# Mutating a nanobody against an anti-sigma factor antagonist

The nanobody covered an exposed strand and the neighbouring helix of its target, an anti-sigma factor antagonist from the Bacteroidota/Chlorobiota group. This surface mixed hydrophobic and charged side chains with accessible backbone.

Target sequence: MMKHSGIKVFRIHNPRATSTIAPEFRTLLIDEINLHPNETIAIDFSKVDYIDSSFIGSLVAAYKEAMPKNVKIKLFGTQERVESTFESTKLYTLFEIYKNFTQLKSKLEE

Starting nanobody: QVQLQESGGGLVQAGGSLRLSCAASGSDFSNAFMGWYRQAPGKQREFVAISYLAIDIYAGSVKGRFTISRDNAKNTVYLQMNSLEPEDTAVYYCNVRWGSGEYWGQGTQVTVSA

Predicted structure:
């Protein structure tokens, strides 16, 4: 169950996670979920300083796809502005959010 | 015809760094998946990292030590490998996926000594 070498980390290196990248990101996540059920996906937000409703919709769609496949989606590296958006939209009720990848990995080993 | 040329492999001591390059020719690969797999002796080829548009994907085992990047003007993808460990010893293969095609480089040897 605890297969840290099997985790894939999706890094968003555009500072704005919006409609310009949301469809491709959604497709990549859903493809990974379907190809590798029962595994963990980590999403690195450390370069992102803004997200919009289009990108939030992509995250929610991935969450819904992940549930029946027993795929865990975990987030890390979120900055204050992004964290505020997650709080106001209640996304923290859907996703585990960690400070960084080191913290995320330590929880997988527990 | 799609052609891939890898470079940057070699021998390095543990804790060291290497930078791999893969130059692609034959088309505009700005919208291609470009990345790296590796294969150690006696093991299956395994995913390392891939770059697609604004998204990078890493194997968890290399996240934080390796950084993928690309220069679309040169059709080139790079893998910066830091904090190398003996377990990173492998032949590293450039991989390009574009449309329905998948292309592989010939591989470049990376050897990390203790």
């Amino acid at each position: 169950m605890m297969k840290h070498s099997g985790i894939k980390v999706f890094r968003i290196h555009n500072p704005r996670a919006t409609s310009t990248i949301a469809p491709e990101f959604r497709t990549l996540l859903i493809d990974e979920i379907n190809l590798h059920p029962n595994e963990t996906i980590a999403i690195d937000f450390s370069k992102v300083d803004y997200i919009d409703s289009s990108f939030i919709g992509s995250l929610v769609a991935a969450y819904k796809e992940a549930m029946p496949k027993n795929v865990k989606i975990k987030l890390f590296g979120t900055q204050e502005r992004v964290e505020s958006t997650f709080e106001s939209t209640k996304l923290y009720t859907l996703f585990e959010i960690y400070k960084n990848f080191t913290q995320l990995k330590s929880k997988l080993e527990e | 015809q799609v052609q891939l040329q890898e470079s940057g492999g070699g021998l390095v001591q543990a804790g060291g760094s290497l930078r791999l390059s893969c130059a692609a020719s034959g088309s505009d690969f700005s919208n291609a998946f470009m990345g790296w797999y590796r294969q150690a002796p006696g093991k299956q080829r395994e995913f390392v990292a891939i770059s697609y548009l604004a998204i990078d994907i890493y194997a968890g085992s290399v996240k934080g030590r390796f950084t993928i990047s690309r220069d679309n003007a040169k059709n080139t993808v790079y893998l910066q490998m830091n904090s190398l460990e003996p377990e990173d010893t492998a032949v590293y293969y450039c991989n390009v996926r574009w449309g329905s095609g998948e292309y592989w480089g010939q591989g470049t040897q990376v050897t990390v000594s203790a």

All structures and binding effects described here came from computation, not from experiments. Numbering was sequential along each chain, not an antibody scheme. Each step mutated the nanobody and was compared with the baseline, the best design up to that point.

## Step 1: L53P/Y58R

In the nanobody's CDR2, Leu53 touched target Glu24 and made a backbone hydrogen bond to His13. Tyr58 paired its backbone with target Val9 and lay against Arg11. The mutations were predicted to impair binding severely. Pro53 lost the His13 bond, and Arg58 put a positive charge beside Arg11, probably causing repulsion.

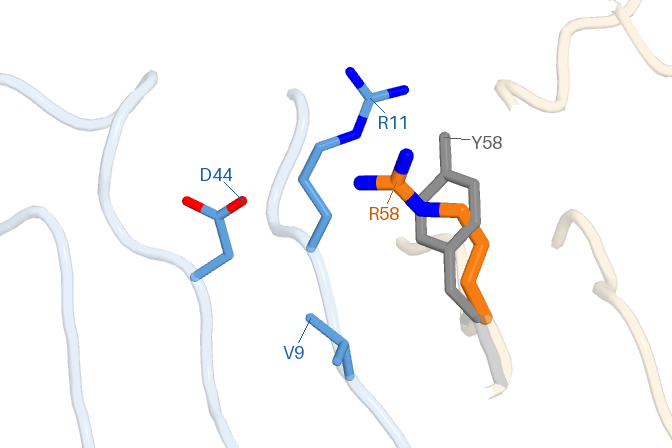
Y58R near target Val9, Arg11 and Asp44, with the old side chain gray, the new one orange and target residues blue. Throughout, dashed lines are the polar contacts of just the one model drawn; some don't hold up in repeat predictions, and the text doesn't count them.

## Step 2: F33I/Y52K

Phe33 in CDR1 rested on target Leu28, while Tyr52 in CDR2 contacted Glu24 and Leu28. This pair was predicted to be beneficial and entered the baseline. Ile33 only grazed Leu28, but Lys52 kept both contacts and added a salt bridge to Glu24. Charge pairing was a plausible cause, although neither mutation was tested alone.

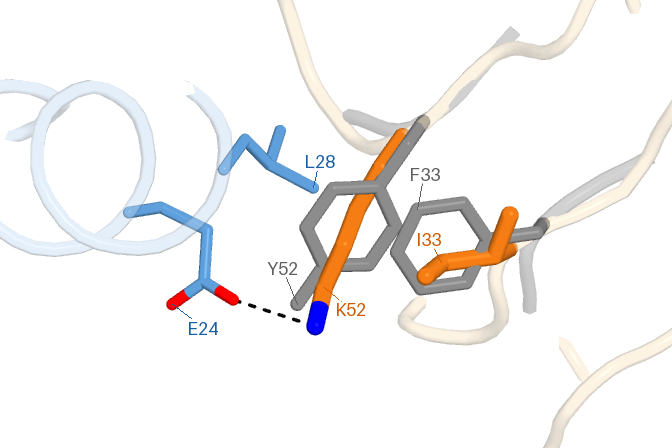
Y52K and F33I beside target Glu24 and Leu28.

## Step 3: L53G/I57V

Leu53 now touched only target Glu24, and CDR2's Ile57 sat against Lys8 and Phe10. Shrinking both was predicted to improve binding, giving a new baseline. Gly53 made a backbone hydrogen bond to target His13, which also gained contact with nanobody Asp56. Val57 kept the same partners. Glycine's flexibility may have helped the loop settle.

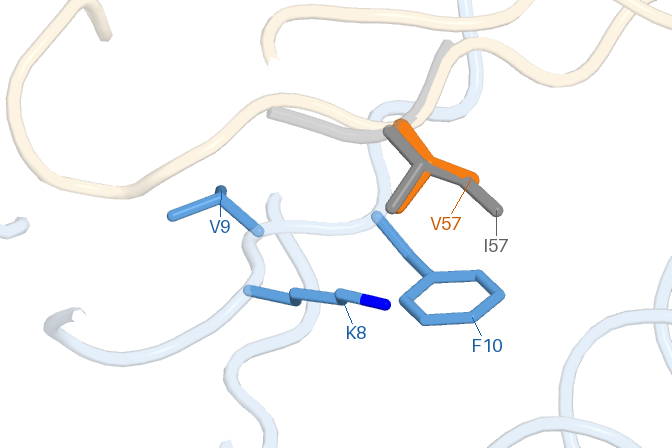
I57V beside target Lys8, Val9 and Phe10.

## Step 4: G53D/I55V/D56A

Gly53 bonded to target His13, and Ile55 nestled among Ile12, Phe25 and Leu28. Asp56 hydrogen-bonded to His13 and to the Arg11 backbone. The triple mutation was predicted to be strongly deleterious. No reliable placement emerged, so reduced hydrophobic filling and the loss of Asp56's polar group remained only possible explanations.

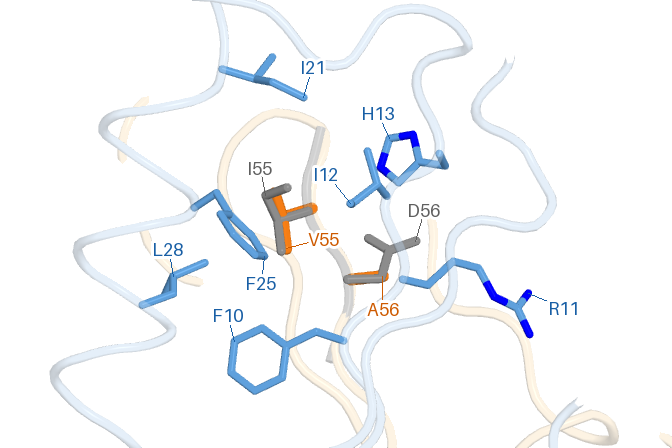
I55V and D56A laid onto the earlier design's pose, near target Arg11, Ile12, His13, Phe25 and Leu28.

## Step 5: I33Y/I55W

Ile33 lay at the fringe of target Leu28, and Ile55 occupied the Ile12/Phe25/Leu28 pocket. Introducing aromatics was predicted to impair binding greatly. Tyr33 reached Leu28, but Trp55 exchanged Ile12 and Phe25 for Ile21 and Glu24. The indole was probably too bulky to sit where isoleucine had.

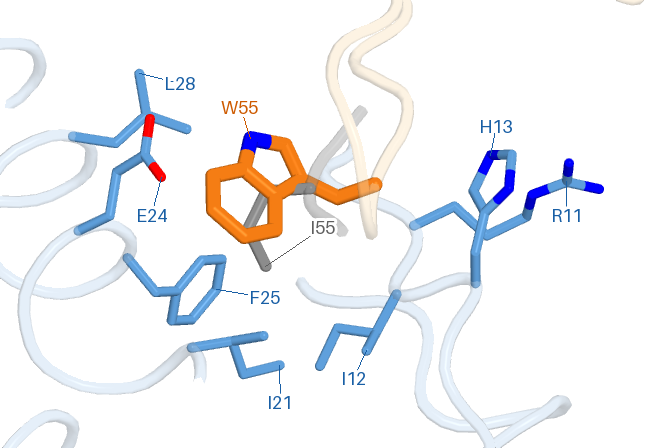
I55W among target Ile12, Ile21, Glu24, Phe25 and Leu28.

## Step 6: D56T/Y58F

Asp56 engaged target Arg11 and His13, while Tyr58 met Val9 and Arg11. These changes were predicted to be deleterious. Thr56 preserved aspartate's contacts, but Phe58 no longer leaned on Arg11, and nanobody Ala54 lost its Ile21 contact and a bond to His13. Removing a negative charge and a hydroxyl near Arg11 may have loosened the fit.

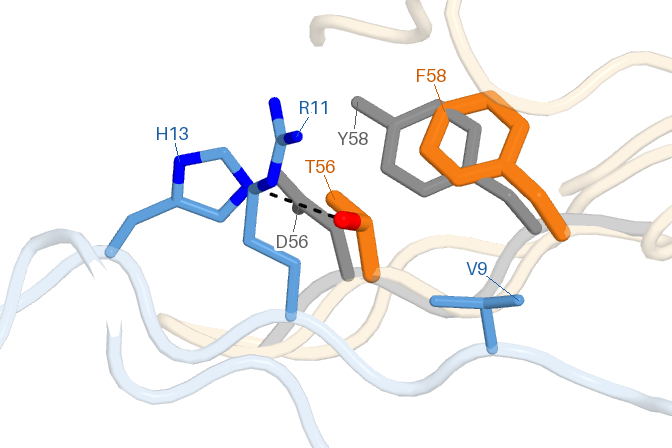
D56T and Y58F beside target Val9, Arg11 and His13.

## Step 7: I55Y/Y58K

Ile55 filled the hydrophobic pocket, and Tyr58 flanked target Arg11. Their replacement was predicted to impair binding sharply. Tyr55 kept Ile12 and Phe25, reached Glu24 and hydrogen-bonded to the Ile21 backbone, but left Leu28. Lys58 retained only the backbone pairing with Val9. The new contacts apparently did not offset the lost packing.

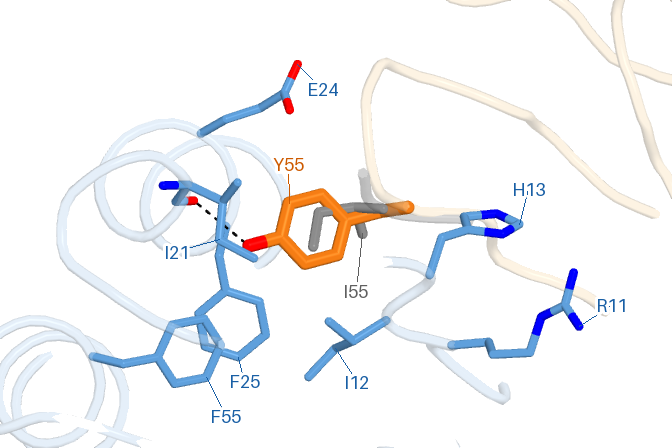
I55Y among target Ile12, Ile21, Glu24 and Phe25.

## Step 8: G53K/A54S/D56Y

All three original residues hydrogen-bonded to target His13, with Ala54 also touching Ile21 and Asp56 pairing with the Arg11 backbone. The combination was predicted to be highly deleterious. Lys53 formed a salt bridge to Glu24, but of the His13 hydrogen bonds only Ser54's backbone pairing survived, and the Ile21 contact vanished. Those losses probably outweighed the new charge pair.

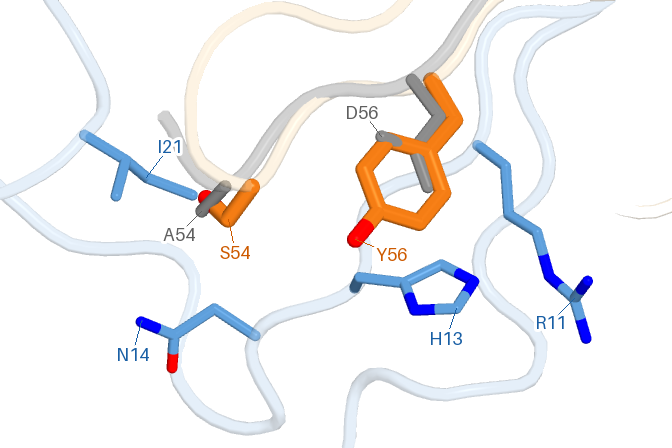
A54S and D56Y near target Arg11, His13, Asn14 and Ile21.

## Step 9: K52Y/G53L/R97K

In this baseline, Lys52 contacted target Leu28 and Gly53 bonded to His13, while Arg97 in CDR3 had no consistent partner. The mutations were predicted to impair binding. Tyr52 and Leu53 both touched Glu24, and Lys97 made no lasting contact. Position 53 lost its His13 bond, Ala54 lost Ile21 and Ile55 lost Ile12, suggesting a less snugly seated loop.

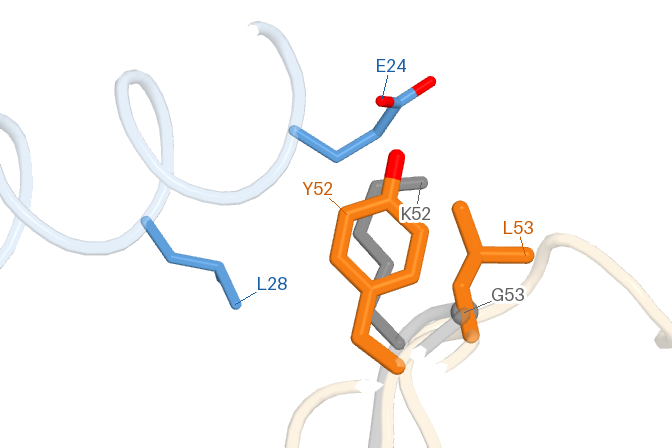
K52Y and G53L beside target Glu24 and Leu28.

## Step 10: G53R/A54I/A59L

Gly53 and Ala54 bonded to target His13, Ala54 touched Ile21, and Ala59 brushed Ile7. Enlarging all three was predicted to be deleterious. Arg53 kept its His13 bond and formed a salt bridge to Glu24, Ile54 spread across the helix, and Leu59 skimmed Ser5 and Ile7. Nanobody Tyr58 lost Arg11, but the mostly richer contacts did not readily explain the result.

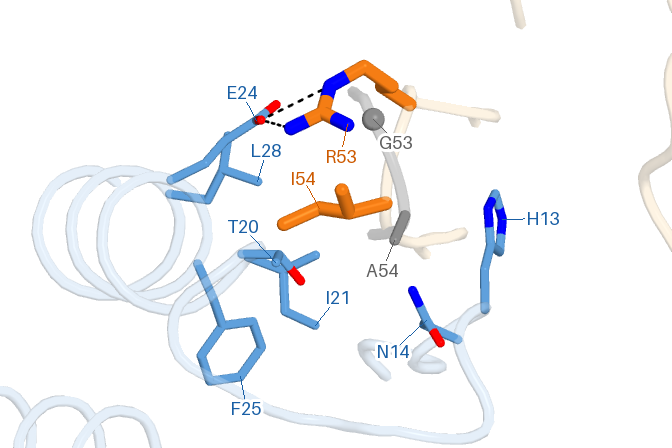
A54I and G53R near target His13, Ile21, Glu24, Phe25 and Leu28.

## Step 11: A54H/I55T/V57W

Ala54 met target His13 and Ile21, Ile55 sat in the pocket, and Val57 touched Lys8 and Phe10. These substitutions were predicted to impair binding heavily. The complex could not be modelled with confidence. A polar residue in the pocket, or bulk on either side, could have been responsible.

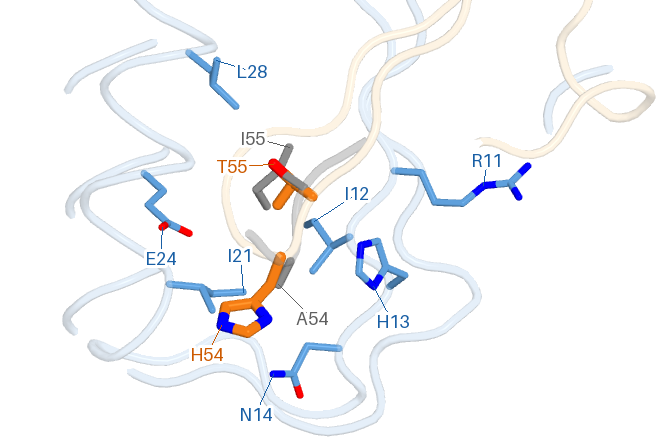
I55T and A54H laid onto the earlier design's pose, near target Ile12, His13, Ile21 and Leu28.

## Step 12: V57I/A59L/R97K

Val57 lay against target Lys8 and Phe10, Ala59 grazed Ile7, and Arg97 had no stable contact. The set was predicted to improve binding and became the baseline. Ile57 kept the same partners, Leu59 lightly touched Ser5 and Ile7, and Lys97 remained unengaged. Slightly fuller hydrophobic packing was possible, but the contacts offered no clear explanation.

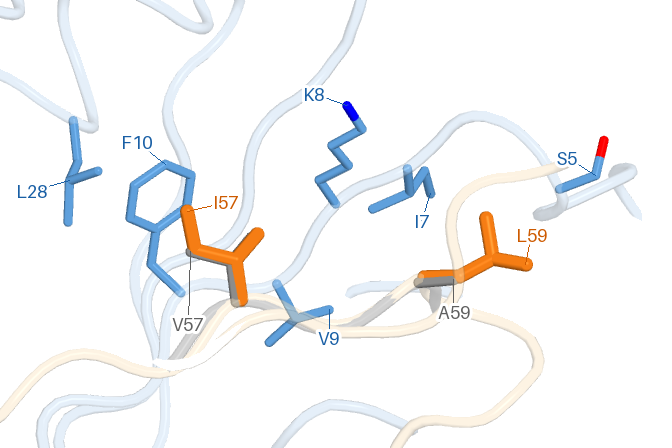
V57I and A59L near target Ser5, Ile7, Lys8 and Phe10.

## Step 13: I55A/I57V

Ile55 contacted target Ile12, Phe25 and Leu28, and Ile57 contacted Lys8 and Phe10. Trimming both was predicted to be severely deleterious. No dependable binding geometry was found. Because an earlier baseline had tolerated Val57, the likelier cause was Ala55 leaving the pocket underfilled.

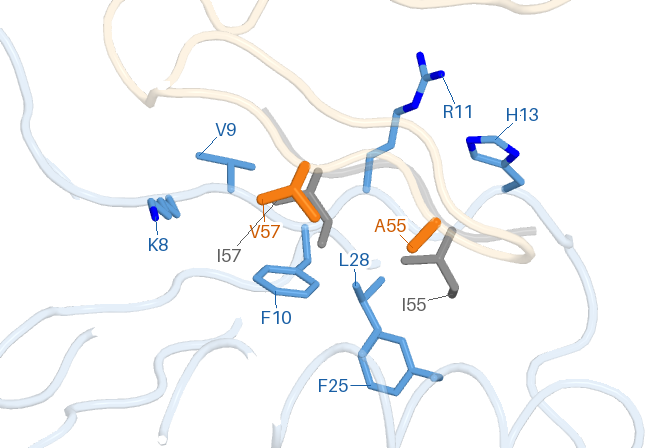
I55A and I57V laid onto the earlier design's pose, near target Lys8, Phe10, Phe25 and Leu28.

## Step 14: G53Y/I57M

Gly53 bonded to target His13, while Ile57 rested against Lys8 and Phe10. Together, the mutations were predicted to impair binding. Met57 kept both partners and reached Glu32. Tyr53 traded the His13 bond for contact with Glu24, and nanobody Ala54 lost Ile21. The resemblance to step 9 pointed toward bulk at position 53.

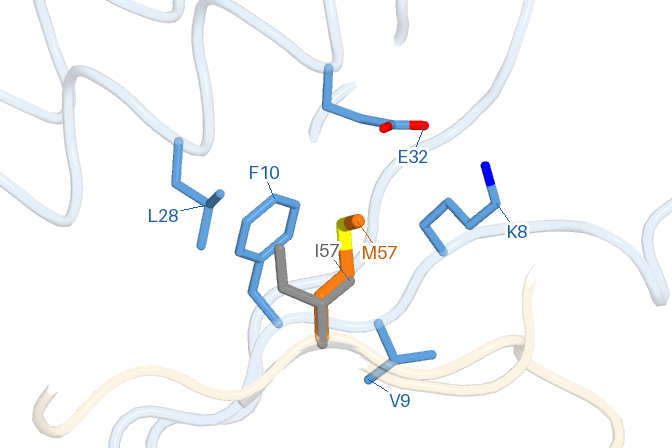
I57M near target Lys8, Phe10, Leu28 and Glu32.

## Step 15: G53L/D56N

Gly53 and Asp56 both hydrogen-bonded to target His13. Asp56 here also formed a salt bridge and a backbone bond with Arg11. This pair was predicted to be strongly deleterious. Leu53 touched only Glu24, and Asn56 kept only the backbone bond. Losing the charge pair probably compounded the loss of His13 contacts.

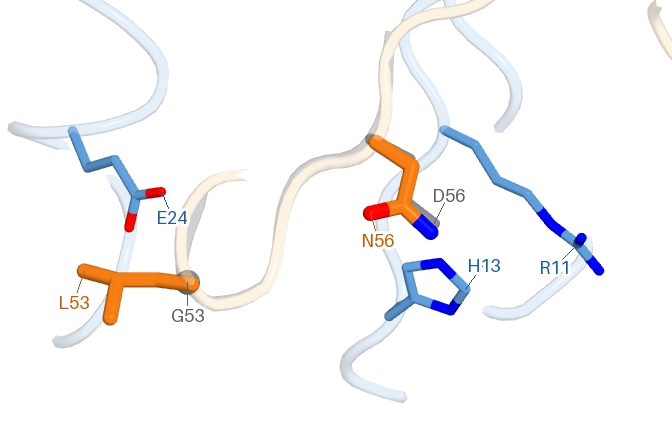
D56N and G53L near target Arg11, His13 and Glu24.

## Step 16: A54G/D56H/I57N

Ala54 engaged target His13 and Ile21, Asp56 held Arg11 and His13, and Ile57 touched Lys8 and Phe10. Changing them was predicted to impair binding drastically. The variant's position on the target was uncertain. Removing the acidic group and two hydrophobic contacts at once was a plausible cause.

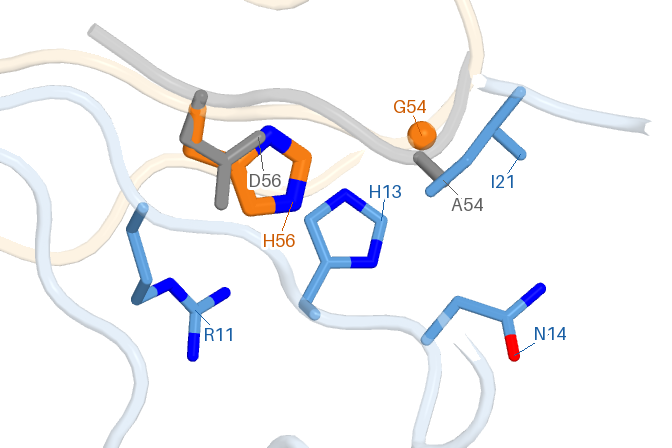
A54G and D56H laid onto the earlier design's pose, near target Arg11, His13, Asn14 and Ile21.

## The resulting design

The best design came from step 12 and carried F33I/Y52K/L53G/A59L/R97K. Its interface was modelled with confidence, and it was predicted to bind far better than the starting nanobody.

Final nanobody: QVQLQESGGGLVQAGGSLRLSCAASGSDFSNAIMGWYRQAPGKQREFVAISKGAIDIYLGSVKGRFTISRDNAKNTVYLQMNSLEPEDTAVYYCNVKWGSGEYWGQGTQVTVSA

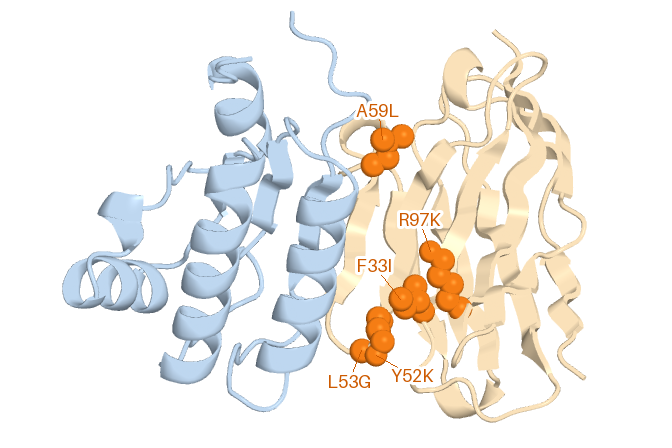
The final complex, with the target pale blue, the nanobody pale orange and side chains that differ from the start as orange spheres.

## What this target wants from a binder

The predictions favored a CDR2-centred interface running along the target's strand. Nanobody Ala54, Asp56, Tyr58 and Gly60 paired their backbones with target His13, Arg11, Val9 and Ile7, respectively. From the framework, Phe47 contacted target Lys8 and Lys63 formed a salt bridge with Asp44, though neither was varied.

The preferred nanobody side chains were isoleucine at 55 for the Ile12/Phe25/Leu28 pocket, aspartate at 56 for Arg11 and His13, and tyrosine at 58 against Arg11. The models also favored glycine at 53, alanine at 54, isoleucine or valine at 57, and lysine at 52 near target Glu24.

They disfavored smaller, polar or aromatic replacements at 55, loss of the charge at 56, positive charge at 58, and bulk at 53 and 54. Extra contacts with the helix did not ensure better predicted binding. Because mutations always came in groups, each single-position preference remained an inference.